Client: The target is a DUF1878 family protein from Halobacillus yeomjeoni: MKKYPFKKLVIENGITEEEYHHTMQLLENLDSTYQKEIEDGLLHHETLLIHFAGMLPYKLPVQQTISALEREGYFPDLMKKLKELSEE

My starting nanobody, numbered sequentially along the chain, is: QVQLQESGGGLVQAGGSLRLSCAASGTGFSIDGAGWYRQAPGKEREFVATISINGITFYADSVKGRFTISRDNAKNTVYLQMNSLKPEDTAVYYCAVFKLSEGLTDYWGQGTQVTVSS

Computed backbone of the complex, before any changes:
Amino acid sequence: MKKYPFKKLVIENGITEEEYHHTMQLLENLDSTYQKEIEDGLLHHETLLIHFAGMLPYKLPVQQTISALEREGYFPDLMKKLKELSEE
Amino acid sequence: QVQLQESGGGLVQAGGSLRLSCAASGTGFSIDGAGWYRQAPGKEREFVATISINGITFYADSVKGRFTISRDNAKNTVYLQMNSLKPEDTAVYYCAVFKLSEGLTDYWGQGTQVTVSS
């Protein structure tokens, strides 16, 4: 319910600074990949979710993390796509 | 329902190679994605490699150029080829497989020990 639901998840799950940095690097890499896939005309982006789930620190729940990142405005296009993929 | 059997771990000299396997069994199960993770004593579990259903791979910087993840869909098996092993690669290695159906489901193996002696 707070303005910072991802910050709350980080604190609640005891995410270290290294894990946080890793997560942000993962998101930057996936966002760059997503933009390139759109530019190349790809219509199917399911691998983004697979890599997100496979590389997210295990302490962070996948669906809750997507929702929290979207609500905080991190990488909004990427998070909308990941949310769509995780719900289907 | 889905069971993962990891194999291929063991003791190896620095500079050597090992190939880990992770076979998924279960009725009608197919792998949408997979990954390898490792946990050394006193450290947190860390990402090693992941492979998507389309064969796209990602690696941790610490293993790039030395480790190769691959998959054999006919055998429902994921592999990690580990070359140029170093003592710091010593850890329990875990296989994870991912299924994308009604959302994301992950399955984890029990782990296999890899020990690299100097």

Consultant: All the structures and outcomes we discuss are computed predictions, and none is a measurement.

Client: What does A34→M do in the binder's CDR1? The alanine has no steady contact with the target.

Consultant: Computed binding goes down, and no reliable pose emerges. Contacts don't explain this, though methionine may crowd the nanobody's own fold. The starting design remains the template, the best so far.

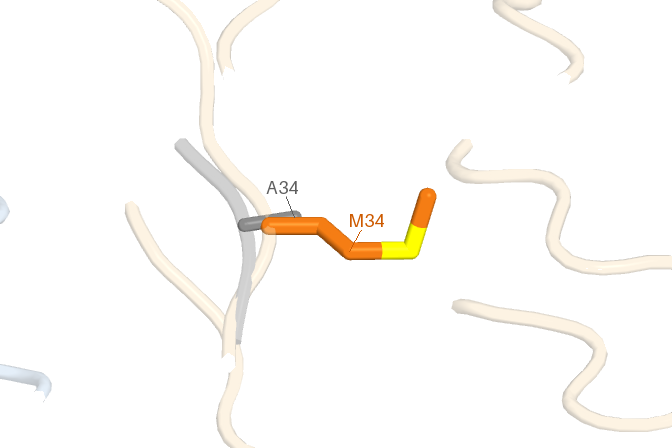
A34→M is overlaid on the template's pose, with no target residue near enough to draw; close-ups show old side chains gray, new ones orange and target residues blue. Each close-up shows one of several predicted models, with close polar atoms joined by dashes; only those that persist from model to model count as bonds in the text.

Client: And G103→L in CDR3, where glycine grazes the target's S86?

Consultant: It is predicted to bind worse, with an uncertain placement. The loop may need glycine's flexibility or small size.

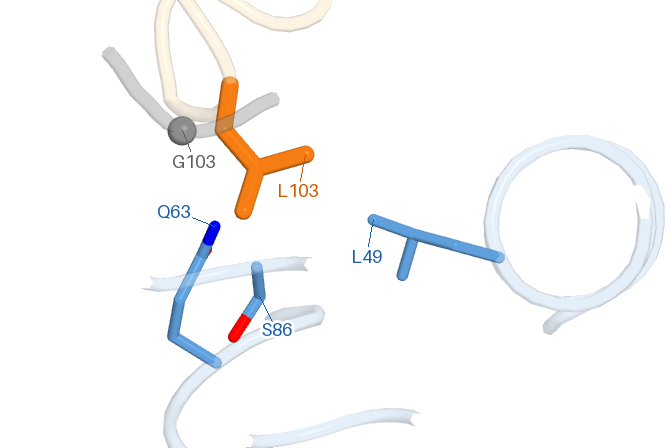
G103→L is overlaid on the template's pose beside target L49, Q63 and S86.

Client: What about D106→L? This CDR3 aspartate makes no lasting target contact.

Consultant: The modelled interface improves, making this the template. Leucine packs against target A53, probably suiting that nonpolar spot better than a charge does. The pose also shifts: framework Y37 moves its hydrogen bond from the backbone of target G54 to that of I50 and meets M55, while framework R45 bonds to G54's backbone. Binder E44 loses its salt bridge to target K59, and binder S52 stops packing on T47.

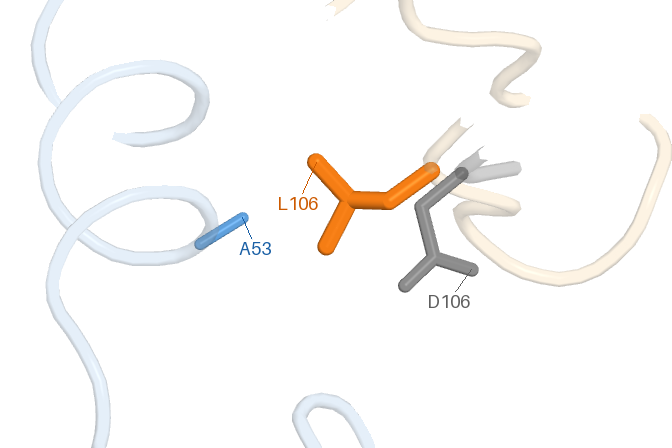
D106→L is shown with target A53.

Client: In CDR2, T50 rests against target T47, I50 and H51. How does T50→N fare?

Consultant: Computed binding is about level, so threonine stays. Asparagine hydrogen-bonds to T47's backbone and keeps T47 and I50, but leaves H51, while binder N54 gains a bond to target E46. New hydrogen bonds may barely repay the cost of shedding water.

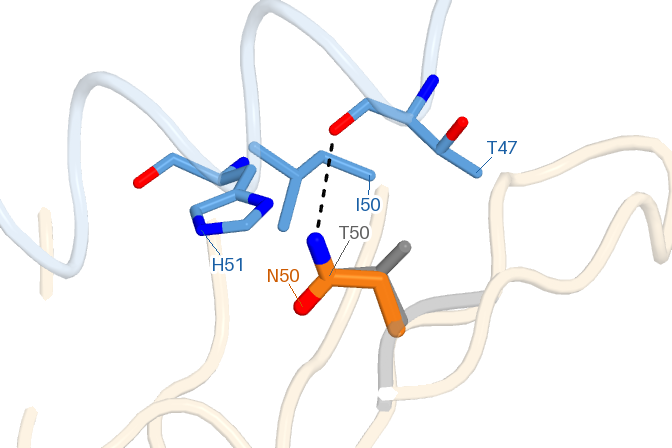
T50→N is shown with target T47, I50 and H51.

Client: Take G35→N + F98→E + L106→S. In CDR1, G35 brushes target I50; in CDR3, F98 lies against I50 and A53, and L106 against A53.

Consultant: That brings a large predicted loss and no dependable pose. Polar and charged groups probably suit this nonpolar patch poorly, but no single mutation can be blamed.

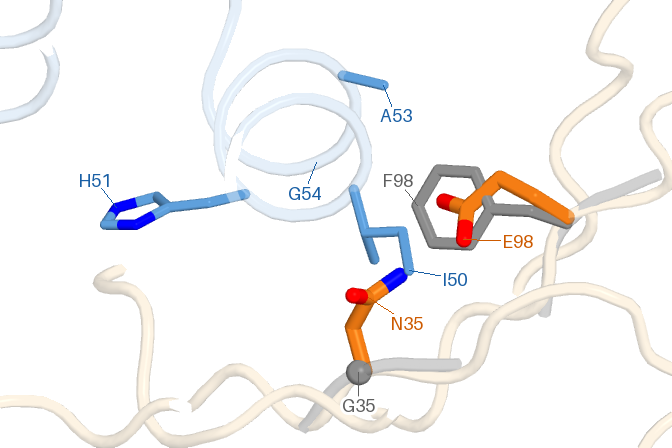
G35→N and F98→E are overlaid on the template's pose near target I50, H51, A53 and G54.

Client: And L106→Y, replacing the leucine against target A53?

Consultant: The modelled interface deteriorates sharply, leaving the placement unclear. The site seems to suit a moderate aliphatic side chain better than a long ring with a polar tip.

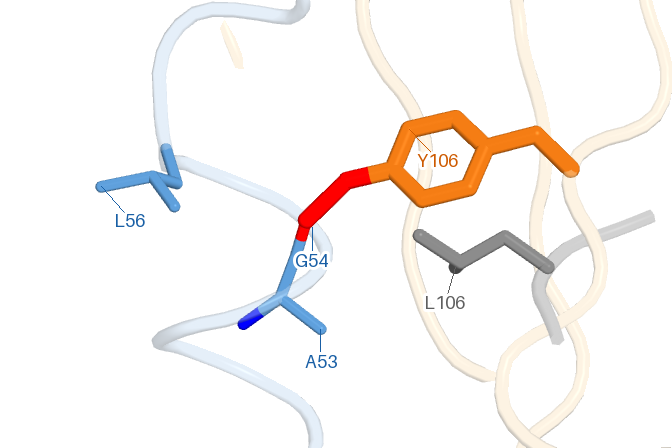
L106→Y is shown with target A53, G54 and L56.

Client: What of G35→L, where glycine only skims target I50?

Consultant: Computed binding goes up, and the mutation joins the template. Leucine reaches target I50, G54 and M55, plausibly filling a nonpolar gap. Binder R45 adds a hydrogen bond to M55's backbone, although Y37 loses its I50 bond and G54 packing, and binder T50 stops packing on I50.

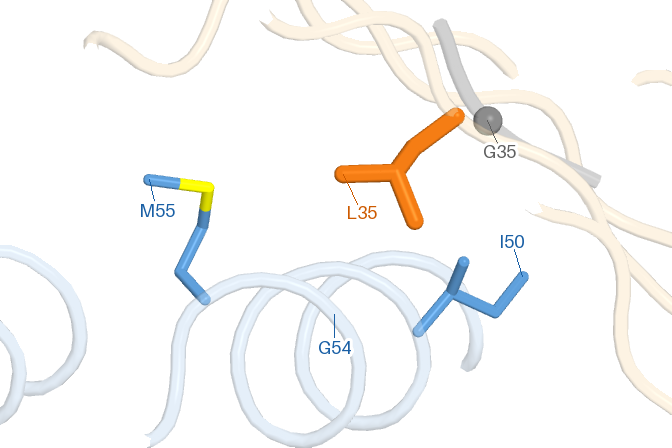
G35→L is shown with target I50, G54 and M55.

Client: What does T50→N do on this template, where threonine leans on target T47?

Consultant: It is predicted to bind far worse, with no settled pose. The same mutation was neutral before L35 arrived, so its effect apparently depends on its surroundings.

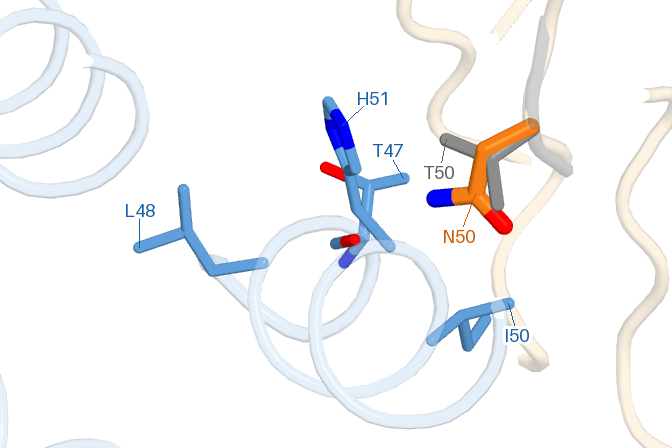
T50→N is overlaid on the template's pose near target T47, L48, I50 and H51.

Client: How about S52→M in CDR2? Serine lightly touches target E46, T47 and I50.

Consultant: Computed binding drops steeply, and the model cannot place the binder reliably. There is probably too little room for methionine against this helix.

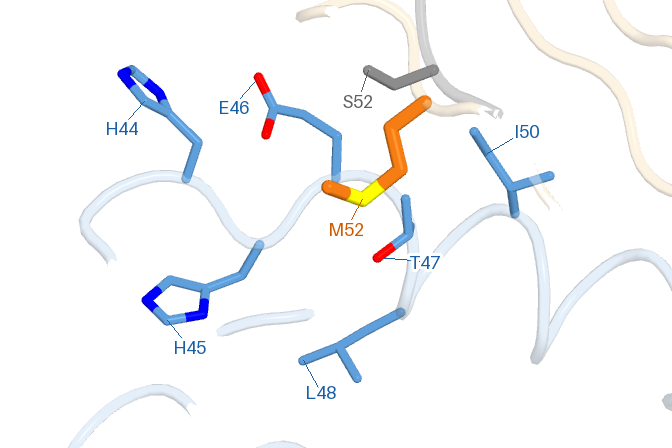
S52→M is overlaid on the template's pose near target E46, T47 and I50.

Client: F58, also in CDR2, packs against target T33 and T47. What about F58→Y?

Consultant: The prediction hardly moves, and the template stands. Tyrosine keeps T33 and hydrogen-bonds to it but gives up T47, apparently an even trade.

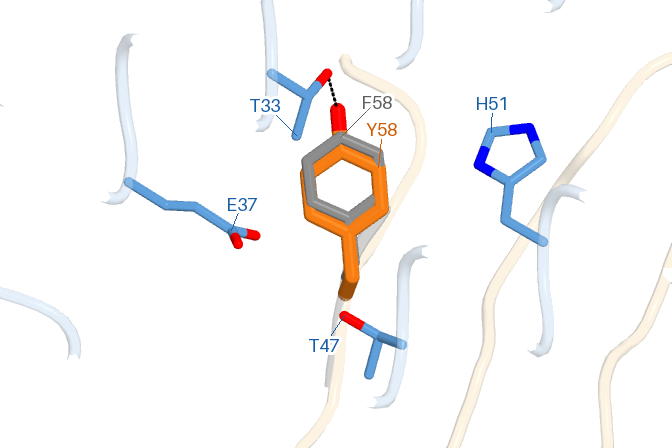
F58→Y is shown with target T33, E37, T47 and H51.

Client: And F58→M, replacing that same ring on T33 and T47?

Consultant: Computed binding is essentially unchanged, so phenylalanine stays. Methionine leaves T33 and lies along target T47, L48 and H51, suggesting that a ring is optional here.

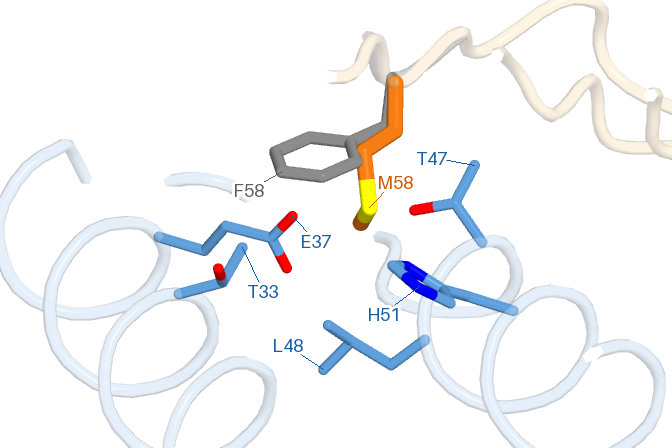
F58→M is shown with target T33, T47, L48 and H51.

Client: What happens with N54→Y? This CDR2 asparagine hydrogen-bonds to target E46.

Consultant: The predicted loss is large, and no convincing pose remains. Tyrosine probably cannot reproduce the compact amide's bond to the carboxylate.

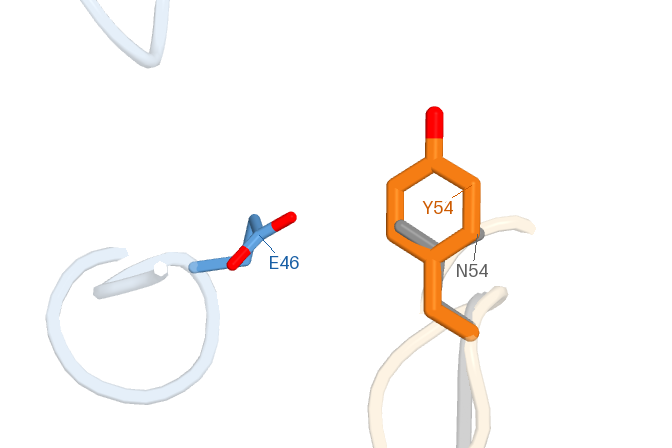
N54→Y is overlaid on the template's pose beside target E46.

Client: Consider F58→S + L104→W. F58 contacts target T33 and T47, while L104 in CDR3 contacts L49, V62 and Q63.

Consultant: The pair is predicted to bind better and becomes the template. Serine keeps T47, and tryptophan adds target S86 to leucine's contacts. Binder S52 and I56 now pack against target E46, with S52 also hydrogen-bonding to it. A smaller residue 58 may let CDR2 settle closer, but neither mutation is tested alone.

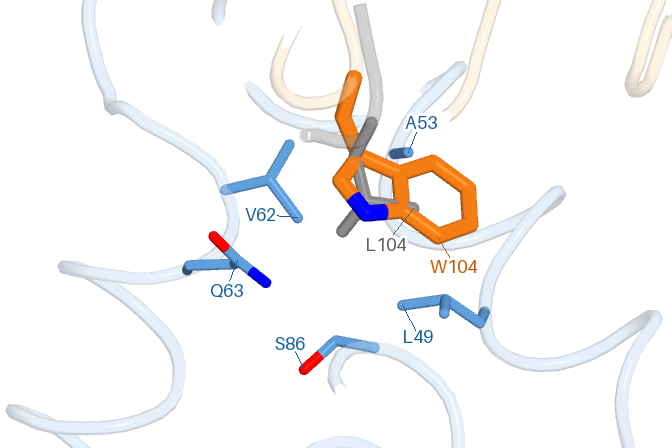
L104→W is shown with target L49, A53, V62, Q63 and S86.

Client: And L100→I, at a CDR3 position now without steady target contact?

Consultant: The modelled interface is much the same, and leucine stays. Isoleucine makes no lasting contact either, which probably explains the indifference.

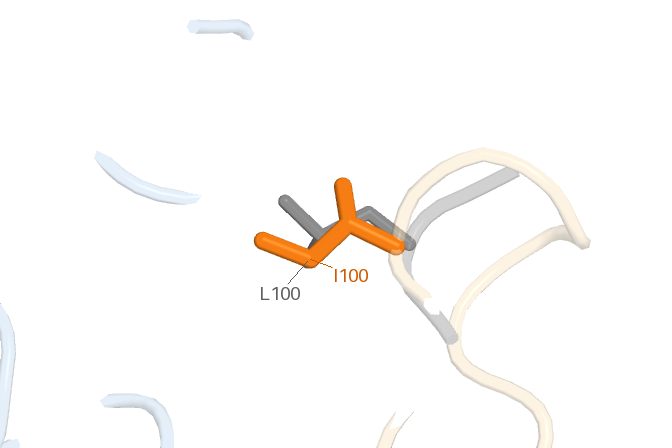
L100→I is shown, with no target residue close enough to draw.

Client: What about T50→N + F98→L + W104→L? T50 sits on target T47 and I50, F98 on I50, and W104 on L49, V62, Q63 and S86.

Consultant: Together they give a predicted gain and form the new template. Binder N50 keeps threonine's contacts and bonds to T47's backbone, L98 just brushes I50 and A53, and L104 retains tryptophan's partners. Binder S52 loses its bond to E46. These contacts don't clearly explain the gain, and the credit can't be divided, but asparagine is evidently tolerated in this setting.

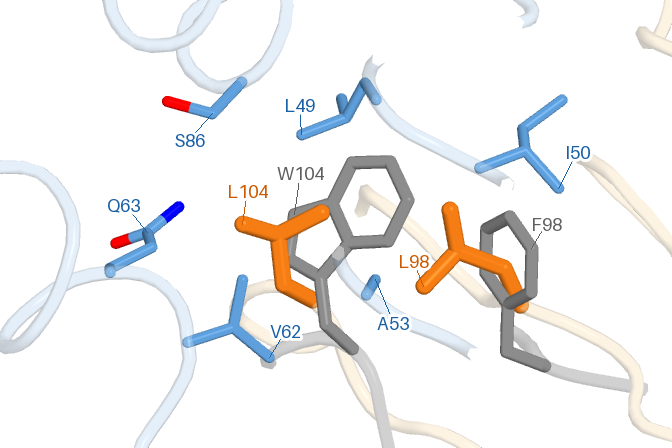
W104→L and F98→L are shown with target L49, I50, A53, V62, Q63 and S86.

Client: How does N50→A fare, given asparagine's backbone bond to target T47 and its packing on T47 and I50?

Consultant: Computed binding goes up, so alanine enters the template. It still packs against both residues, and binder S58 now hydrogen-bonds to T47. A small methyl group may fit this spot without the cost of burying an amide.

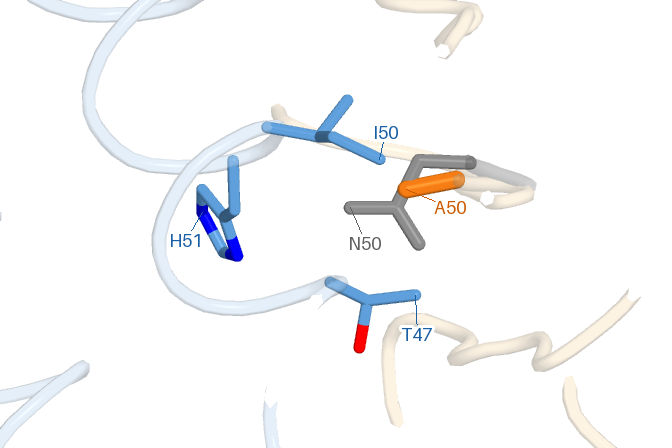
N50→A is shown with target T47, I50 and H51.

Client: And S58→L + L104→N? Serine touches and bonds to target T47, and leucine rests on L49, V62 and Q63.

Consultant: The modelled interface deteriorates severely, with no trustworthy pose. Residue 58 loses its hydroxyl while a largely nonpolar patch is offered an amide, and either could be responsible.

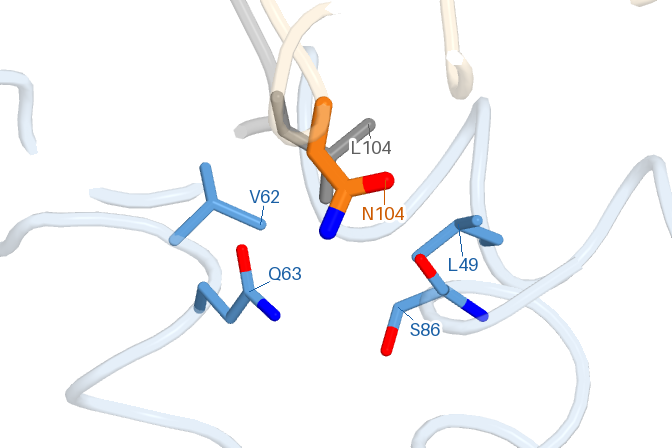
L104→N is overlaid on the template's pose near target L49, V62, Q63 and S86.

Client: What about G33→F + I56→L + S58→G? G33 in CDR1 grazes target I50, I56 in CDR2 packs against H44 and T47, and S58 bonds to T47.

Consultant: This is predicted to bind far worse. F33 reaches target E46 and I50, and binder L98 packs against L49, I50 and A53. However, L56 keeps only H44, and G58 scarcely reaches T47. Binder L35 also loses M55, A50 loses I50, and L104 loses L49. The new bulk may unseat the binder as its hold on T47 loosens, though the mutations aren't separated.

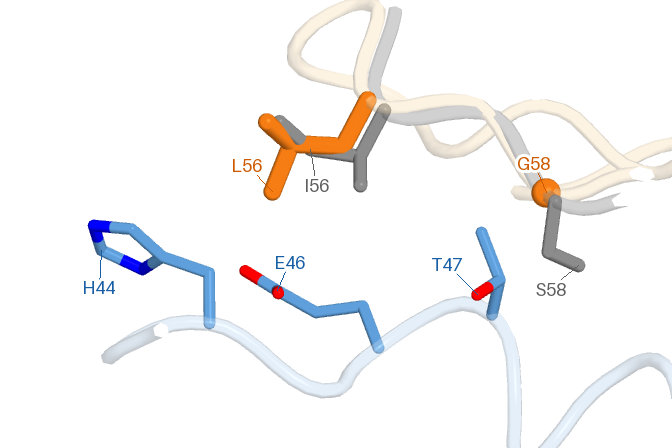
I56→L and S58→G are shown with target H44, E46 and T47.

Client: Which design comes out best overall?

Consultant: The one carrying G35→L + T50→A + F58→S + F98→L + D106→L. It is predicted to bind far better than the start, with a confidently modelled interface: QVQLQESGGGLVQAGGSLRLSCAASGTGFSIDGALWYRQAPGKEREFVAAISINGITSYADSVKGRFTISRDNAKNTVYLQMNSLKPEDTAVYYCAVLKLSEGLTLYWGQGTQVTVSS

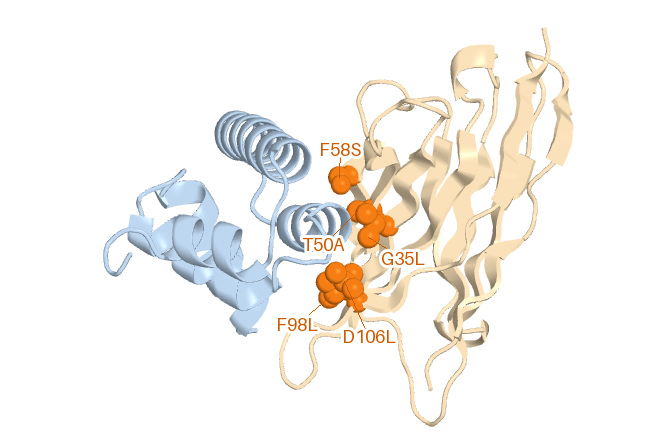
The final complex shows the target in pale blue, the binder in pale orange and side chains differing from the start as orange spheres.

Client: So what does this target want from a binder?

Consultant: The predictions favor aliphatic side chains along its nonpolar helical face: binder L35 on target I50, G54 and M55, L106 on A53 and G54, and L104 on L49, V62 and Q63, where tryptophan also fits. In the framework, Y37 covers target M55, F47 covers H51 and M55, and R45 bonds to the backbone of G54 and M55.

In CDR2, they favor a small A50 against target T47 and I50, I56 against H44 and T47, and compact hydrogen-bonding residues: S52 and N54 for target E46, and S58 for T47, although position 58 tolerates larger residues in earlier templates.

They argue against the bulkier replacements at binder 34, 52, 54 and 103, and against tyrosine or aspartate at 106. Polar residues at 35, 98 and 104 also look unfavorable, though that evidence comes only from combined mutations.